# Mutating a helical minibinder against a Nocardiaceae carrier domain

Target, a carrier domain-containing protein from Nocardiaceae (possibly one domain of it): MSNDRGVIAETITSILSQRPTGAALLMPGAKLSAELGFSSLEFAELSAQLEDVFGHDPYSAGQFPDTVDGIAEYYEQVSAPGASR

Starting minibinder, 81 residues: SSFSEEELEVLAELPGGGIEELEKKYKEFMAELKRLYSIYRSLKESGVSEEEVERIKEEIIEHRREHRAVKRVYVRLAKQQ

The two are predicted to dock like this:
């Protein structure tokens, strides 16, 4: 998946757009919990949508990345050639 | 569209007030998953019994299965509201 960050950012933006405000601006490096205030439901939706796209997601693997880059790093680790199990 | 067998089991056991209980269950499953992965990582690093590592892996797999079902029911029902 060579465009992982783009897909991750689109997914997060889609979730933000469902908020009553309708504003869906995702600043580079924004922290989902600490800055954007993702609810439990929003994290559950993110987890489910990432699983649909990639076949797995970091939250179901016991990891809790809080940024687009952190999520992308999870996928980079599991897909890199020669990466340690 | 349709619910999986695991998701139907979640629905069948759901109390009448639904969404708040699902949120609580989701949070509990997330907390437990964090604990299980922490234990798994510690056992792997210490080089303790391979048998115990496998037992923890099996527990994680079962917990992820249940968690996935609760997660998906929670999201789908919450979005219907």
């Amino acid at each position: 998946m060579s465009n992982d960050r783009g897909v991750i950012a689109e997914t997060i933006t889609s979730i933000l757009s469902q908020r009553p405000t309708g504003a869906a601006l995702l600043m580079p490096g924004a922290k989902l919990s600490a800055e954007l205030g993702f609810s439990s439901l929003e994290f559950a939706e993110l987890s489910a949508q990432l699983e649909d796209v990639f076949g797995h997601d970091p939250y179901s693997a016991g990891q809790f990345p809080d940024t687009v880059d952190g999520i992308a790093e999870y996928y980079e680790q599991v897909s890199a050639p020669g990466a340690s199990r | 569209s349709s619910f999986s067998e695991e998701e139907l089991e979640v629905l069948a056991e759901l109390p009448g007030g639904g969404i708040e209980e699902l949120e609580k269950k989701y949070k509990e499953f997330m907390a437990e998953l964090k604990r299980l992965y922490s234990i798994y990582r510690s056992l792997k690093e210490s080089g303790v019994s391979e048998e115990e590592v496998e037992r923890i892996k099996e527990e994680i797999i079962e917990h992820r299965r249940e968690h996935r079902a609760v997660k998906r029911v929670y999201v789908r029902l919450a979005k219907q509201q």

The site comprised the target's helical stretch from S40 to D52, including the acidic E45, E51 and D52, and a neighboring segment from D57 to F64. The binder's third helix lay against the first stretch, while its second helix reached the target's A44 and Y59 to F64.

All structures and binding effects here were computed, and only experiments could confirm them. Each mutant was compared with the baseline, the best design up to that point. Mutations always refer to the binder.

## K27H+R68L+Y74F+A78F

This mutant was predicted to weaken binding greatly, and no reliable pose emerged. R68L removed the charge that had paired with the target's E51. Y74F deleted a hydroxyl that had hydrogen-bonded to the backbone of target L41, and A78F added bulk beside that leucine. The individual effects could not be separated.

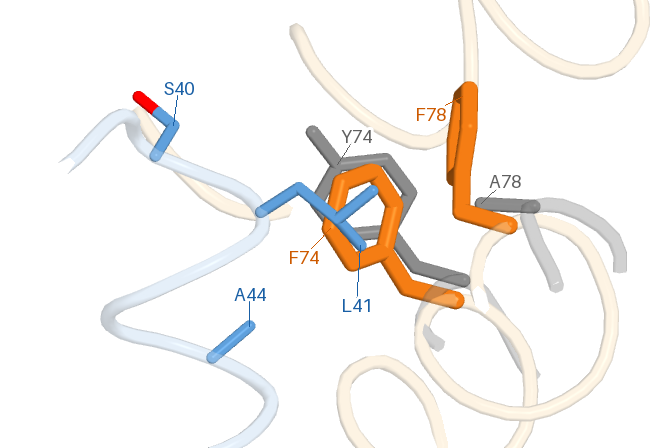
Y74F and A78F overlaid on the earlier pose near target S40, L41 and A44, with old side chains gray, new ones orange and target residues blue. Only one of the repeated predictions is pictured each time, with dashes for its possible hydrogen bonds; the description keeps to bonds found in a majority of the models.

## R68I+R72L+V75A

The modelled interface deteriorated sharply, leaving the binder's placement uncertain. Both arginines had formed salt bridges with the target's E51, and binder R72 also with D52. Hydrocarbon side chains cannot pair with acids, a likely cost, while V75A shrank a side chain resting on target A44 and E45.

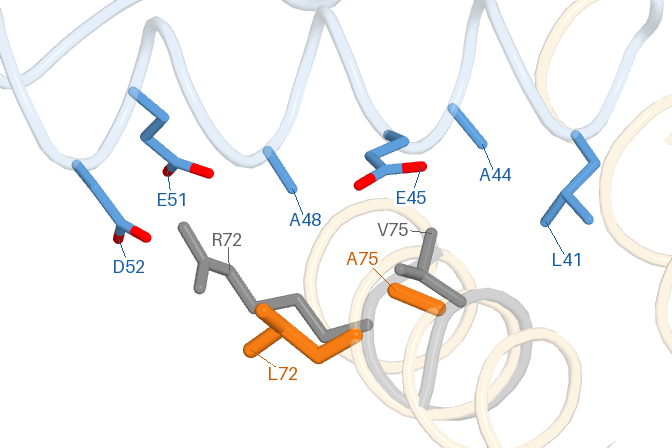
R72L and V75A superimposed on the earlier pose, with target A44, E45, E51 and D52.

## E23F+L33A+K34L+K71F

Predicted affinity was far lower, with no trustworthy pose. Binder K71 had hydrogen-bonded to target S47 and S60 and formed salt bridges with E51 and D57, none of which phenylalanine can do. Binder L33 and K34, which had touched target S60 and F64, changed too, so the cause was ambiguous.

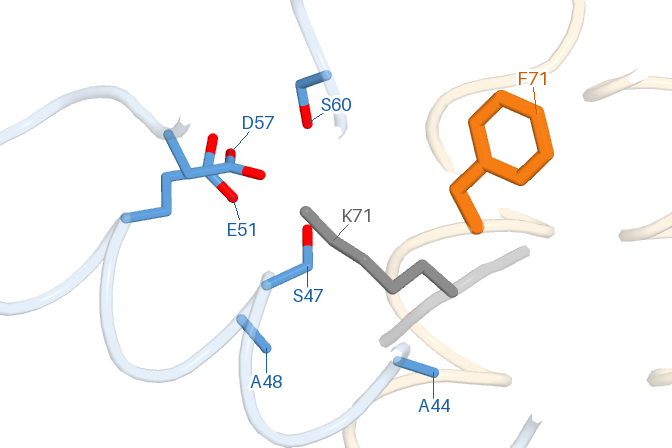
K71F placed on the earlier pose among target S47, E51, D57 and S60.

## K71M

On its own, K71M was expected to hurt badly, and the complex could not be modelled with confidence. Methionine resembles lysine in length and flexibility but lacks its charged amino group. Filling the space was apparently insufficient where the target presented acids and serine hydroxyls.

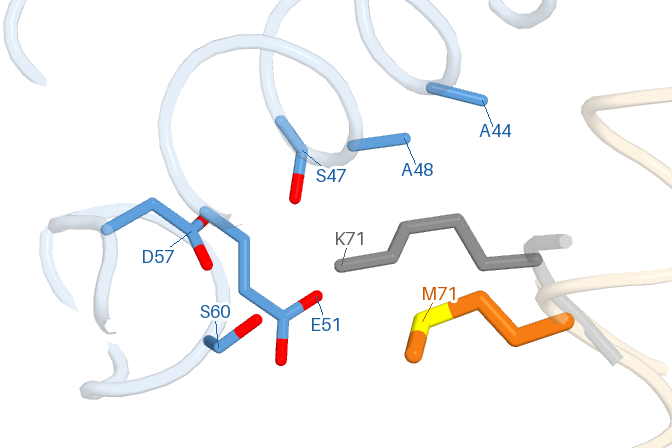
K71M overlaid on the earlier pose, with target S47, E51, D57 and S60.

## Y26F

Y26F was predicted to strengthen binding and became the baseline. The tyrosine, in the second helix, had rested on target A44. Phenylalanine kept that contact and added S40, while binder R72 gained packing against target A48. The hydroxyl had made no hydrogen bond to the target, so removing it may have let the ring settle more closely.

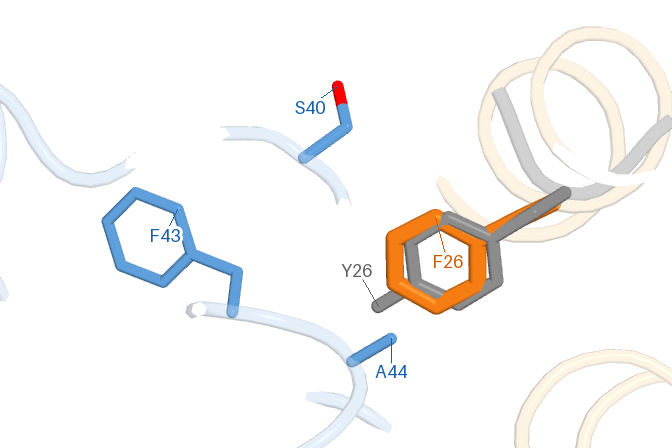
Y26F beside target S40, F43 and A44.

## M30G+Y37L+R64Y+K79P

This combination was expected to hurt greatly and yielded no dependable pose. M30G stripped away a side chain lying against target Y59 and F64, while K79P removed a salt bridge to E45 and a hydrogen bond to Q18. Glycine and proline also tend to destabilize helices. Binder Y37 and R64 had lined target S60 to G62, so their replacement may have contributed.

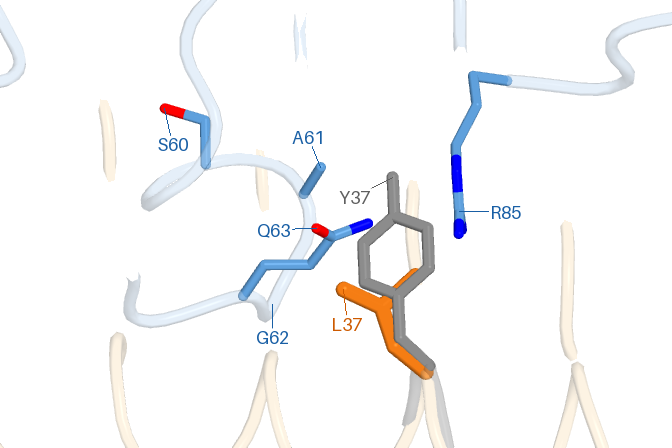
Y37L set on the earlier pose near target S60, A61 and G62.

## F26I+L33K+K44E

Here the modelled interface deteriorated severely, and the pose was doubtful. F26I removed the ring covering target S40 and A44, and L33K put a charge where leucine had met target S60. Either could have been costly. Binder K44 had only grazed target S84.

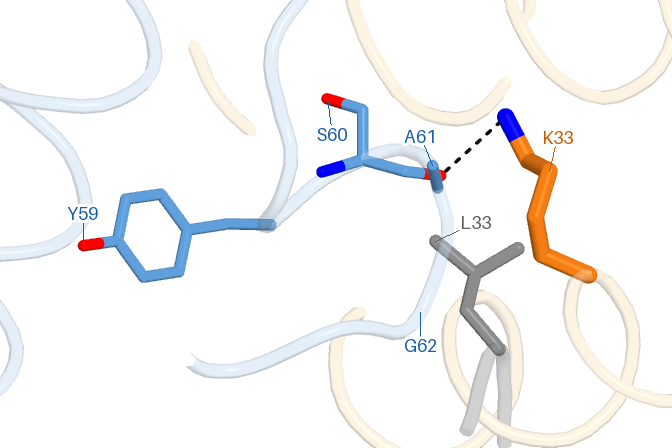
L33K with target Y59, S60, A61 and G62.

## Y37N

Predicted affinity was essentially unchanged, and the baseline stayed. Tyrosine had covered target A61 and G62, whereas the smaller asparagine reached only G62. Binder E23 also lost its packing on target S40. The ring at position 37 appeared dispensable.

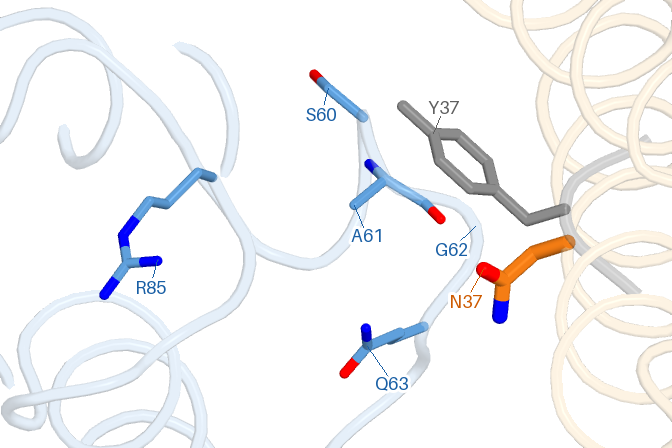
Y37N near target S60, A61 and G62.

## L33H+Y37Q+A78Y

These mutations were predicted to weaken binding substantially, with no convincing placement. Since position 37 had tolerated an amide, the others seemed likelier causes. Histidine brought a polar ring against target S60, and tyrosine may have crowded target L41, where alanine had fitted.

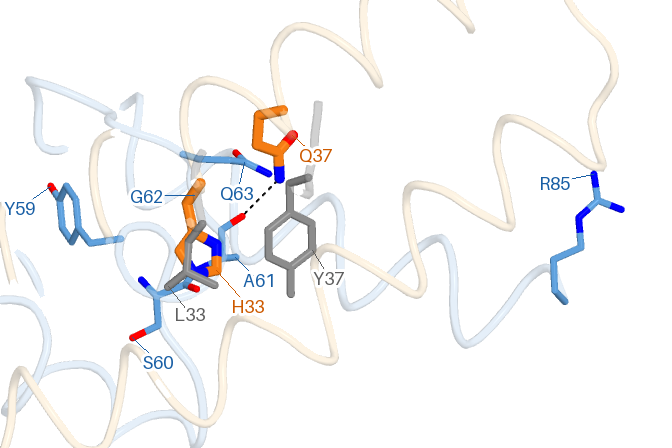
L33H and Y37Q alongside target Y59 to Q63.

## K34L+R64E+K71L

Predicted affinity fell steeply, and no pose was credible. Leucine at binder position 71, like methionine, could not pair with target E51 and D57. R64E added negative charge near target S60 on an already acidic surface, and K34L altered a contact with target F64.

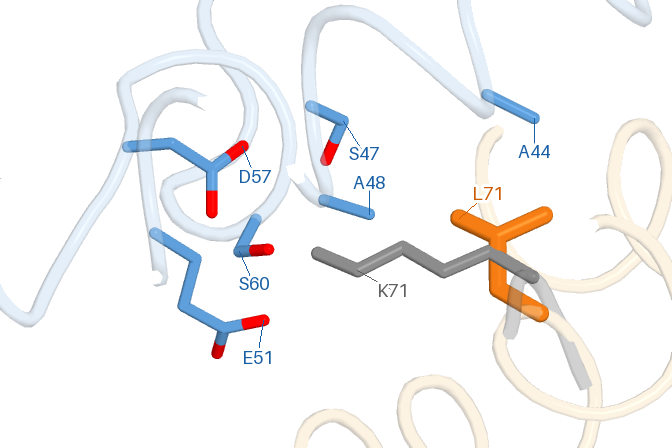
K71L overlaid on the earlier pose, with target S47, E51, D57 and S60.

## Y74F

Alone, Y74F was expected neither to help nor to hurt appreciably, and it was not adopted. The hydrogen bond to the backbone of target L41 disappeared, but the ring stayed on L41 and A44 and also reached S40. The added packing may have offset the lost bond.

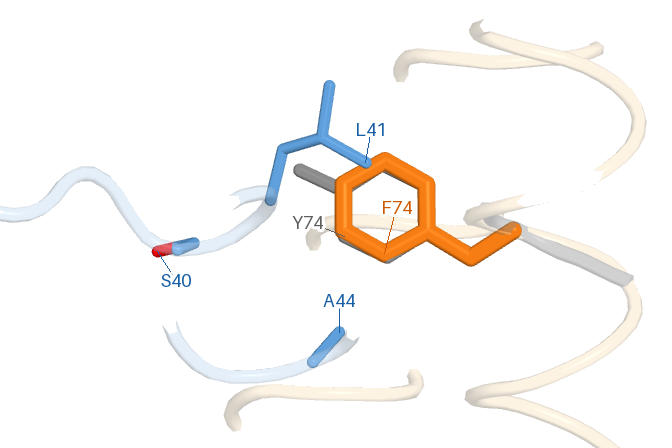
Y74F against target S40, L41 and A44.

## M30N+Y37N+Y74F

The modelled interface improved, and all three mutations entered the baseline. Binder N30 kept methionine's contact with target F64 but lost Y59, while N37 and F74 made the contacts seen in their single mutants. Those had been neutral, pointing to M30N or a combined effect. The contacts did not explain the gain.

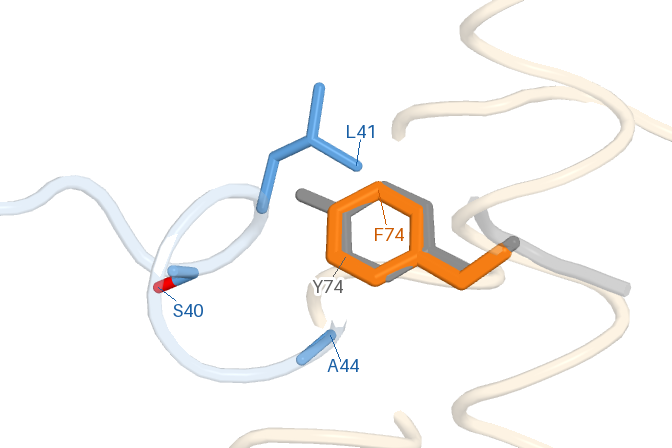
Y74F in the triple mutant, with target S40, L41 and A44.

## N30S+H67K+V75I

This mutant was expected to hurt considerably. Binder H67 had packed on and hydrogen-bonded to target S60, but lysine bonded to the backbone of Y59 instead. Binder L33 also lost S60, and R72 lost its bond to the backbone of target A48. Binder S30 still touched target F64, and I75 kept A44 and E45 but left L41. Loosening around target S60 was one plausible cause.

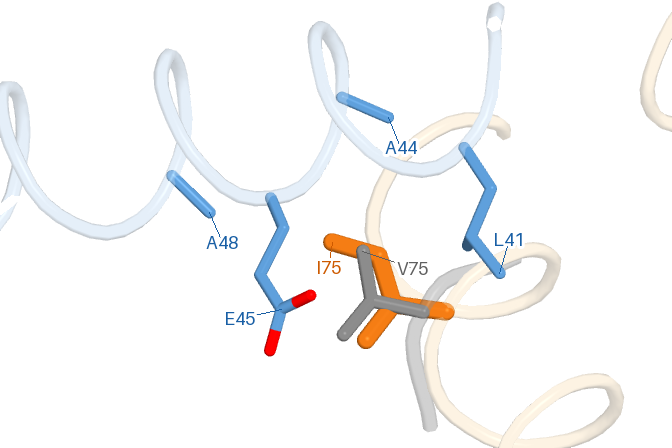
V75I with target L41, A44, E45 and A48.

## F26L+K27R+K34A+K57D

Predicted affinity dropped a long way. Binder L26 only brushed target A44, where phenylalanine had covered both S40 and A44. K34A gave up target F64, and K27R lost a marginal contact with S40. Binder D57 gained a salt bridge to target R85, which apparently could not make up for thinner packing.

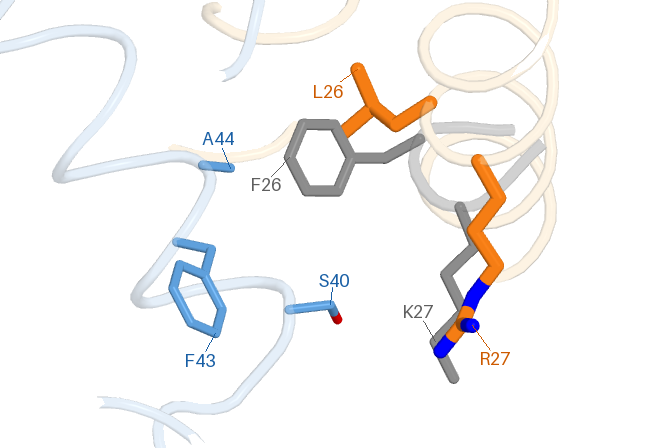
F26L and K27R near target S40, F43 and A44.

## L33R+H67N+K71P

The modelled interface deteriorated drastically, with no dependable pose. All three original side chains had contacted target S60. Proline also removed the lysine's salt bridges to target E51 and D57 and probably distorted the binder's third helix.

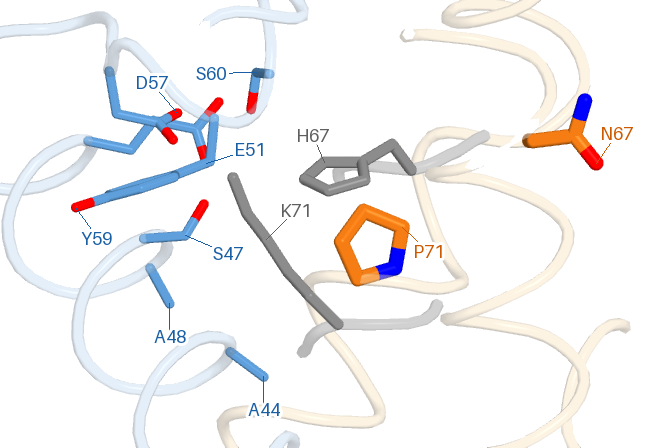
K71P and H67N laid onto the earlier pose, with target E51, D57 and S60.

## E6D+K27L+E58R+V75I

These mutations were predicted to strengthen binding and were carried forward together. Binder positions 6 and 58 made no lasting target contact, and L27, like the lysine, only skimmed target S40. Binder I75 again touched target A44 and E45 without L41, while K79 gained packing on E45. E58R might have suited the acidic target at long range, but no mutation was isolated, and V75I had also appeared in a much poorer mutant.

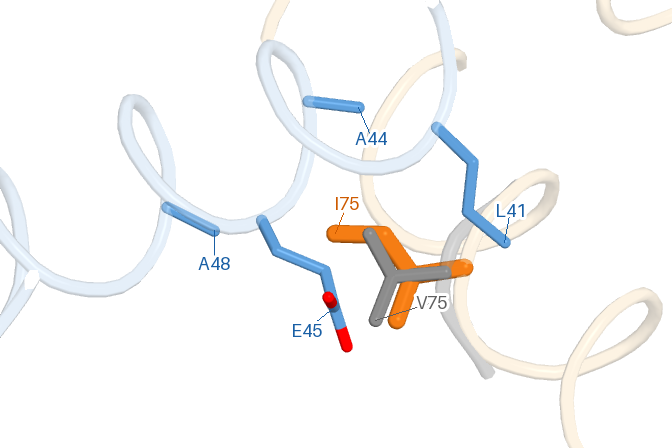
V75I beside target L41, A44, E45 and A48.

## N30A+R64W+K71R+I75E

Predicted affinity was much lower, and the pose was unreliable, so the baseline stood. I75E placed an acid beside target E45, inviting repulsion. Binder N30 had touched target F64, and binder R64 had bonded to the backbone of target S60. K71R kept the charge in a bulkier form, but its own effect could not be separated.

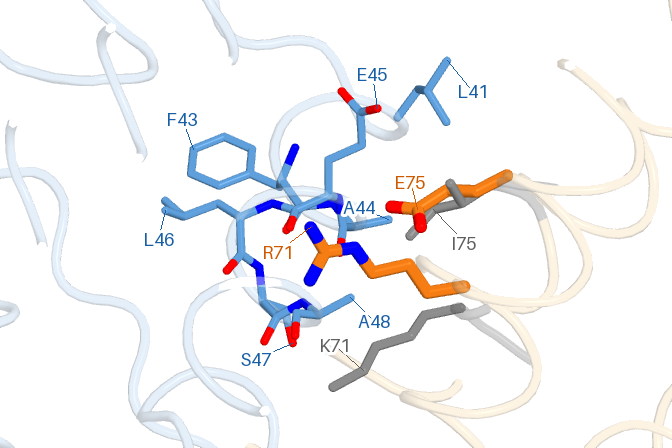
K71R and I75E superimposed on the earlier pose, with target A44, E45, S47 and A48.

## The final design

The best design carried E6D+Y26F+K27L+M30N+Y37N+E58R+Y74F+V75I. It was predicted to bind far more strongly than the start, with a confidently modelled interface.

Final sequence: SSFSEDELEVLAELPGGGIEELEKKFLEFNAELKRLNSIYRSLKESGVSEEEVERIKREIIEHRREHRAVKRVFIRLAKQQ

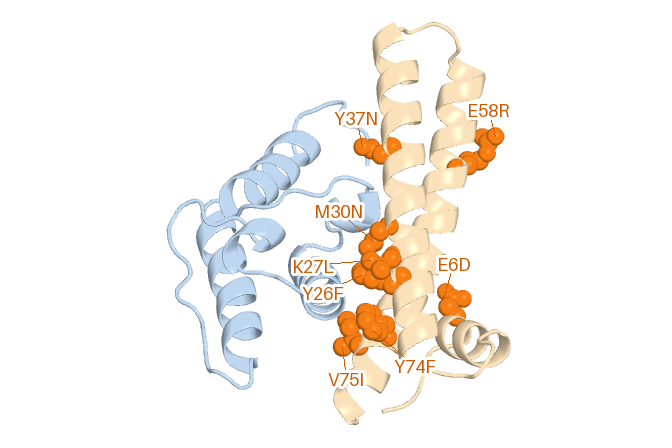
The final complex, with the target pale blue, the binder pale orange and side chains that differ from the start as orange spheres.

## What this target wants from a binder

The predictions favored positive side chains along the binder's third helix. The clearest case was K71, which joined target S47, E51, D57 and S60. Every mutant replacing it fared far worse, including K71M alone. Binder R68 and R72 paired with target E51, R72 also with D52, and K79 with E45, although these were changed only in combinations.

Around target S40, L41 and A44, the models favored nonpolar packing: phenylalanine at binder position 26, either phenylalanine or tyrosine at 74, valine or isoleucine at 75, and a small alanine at 78. Binder L33, R64 and H67 held target S60, and K34 lay against target F64. Asparagine sufficed at binder positions 30 and 37.

The predictions argued most directly against removing the charge of binder K71. With less certainty, because the mutations came in groups, they also disfavored losing the ring at 26, disturbing the residues around target S60, placing large rings at 78 or acids beside the target's acids, and putting proline or glycine in the contacting helices.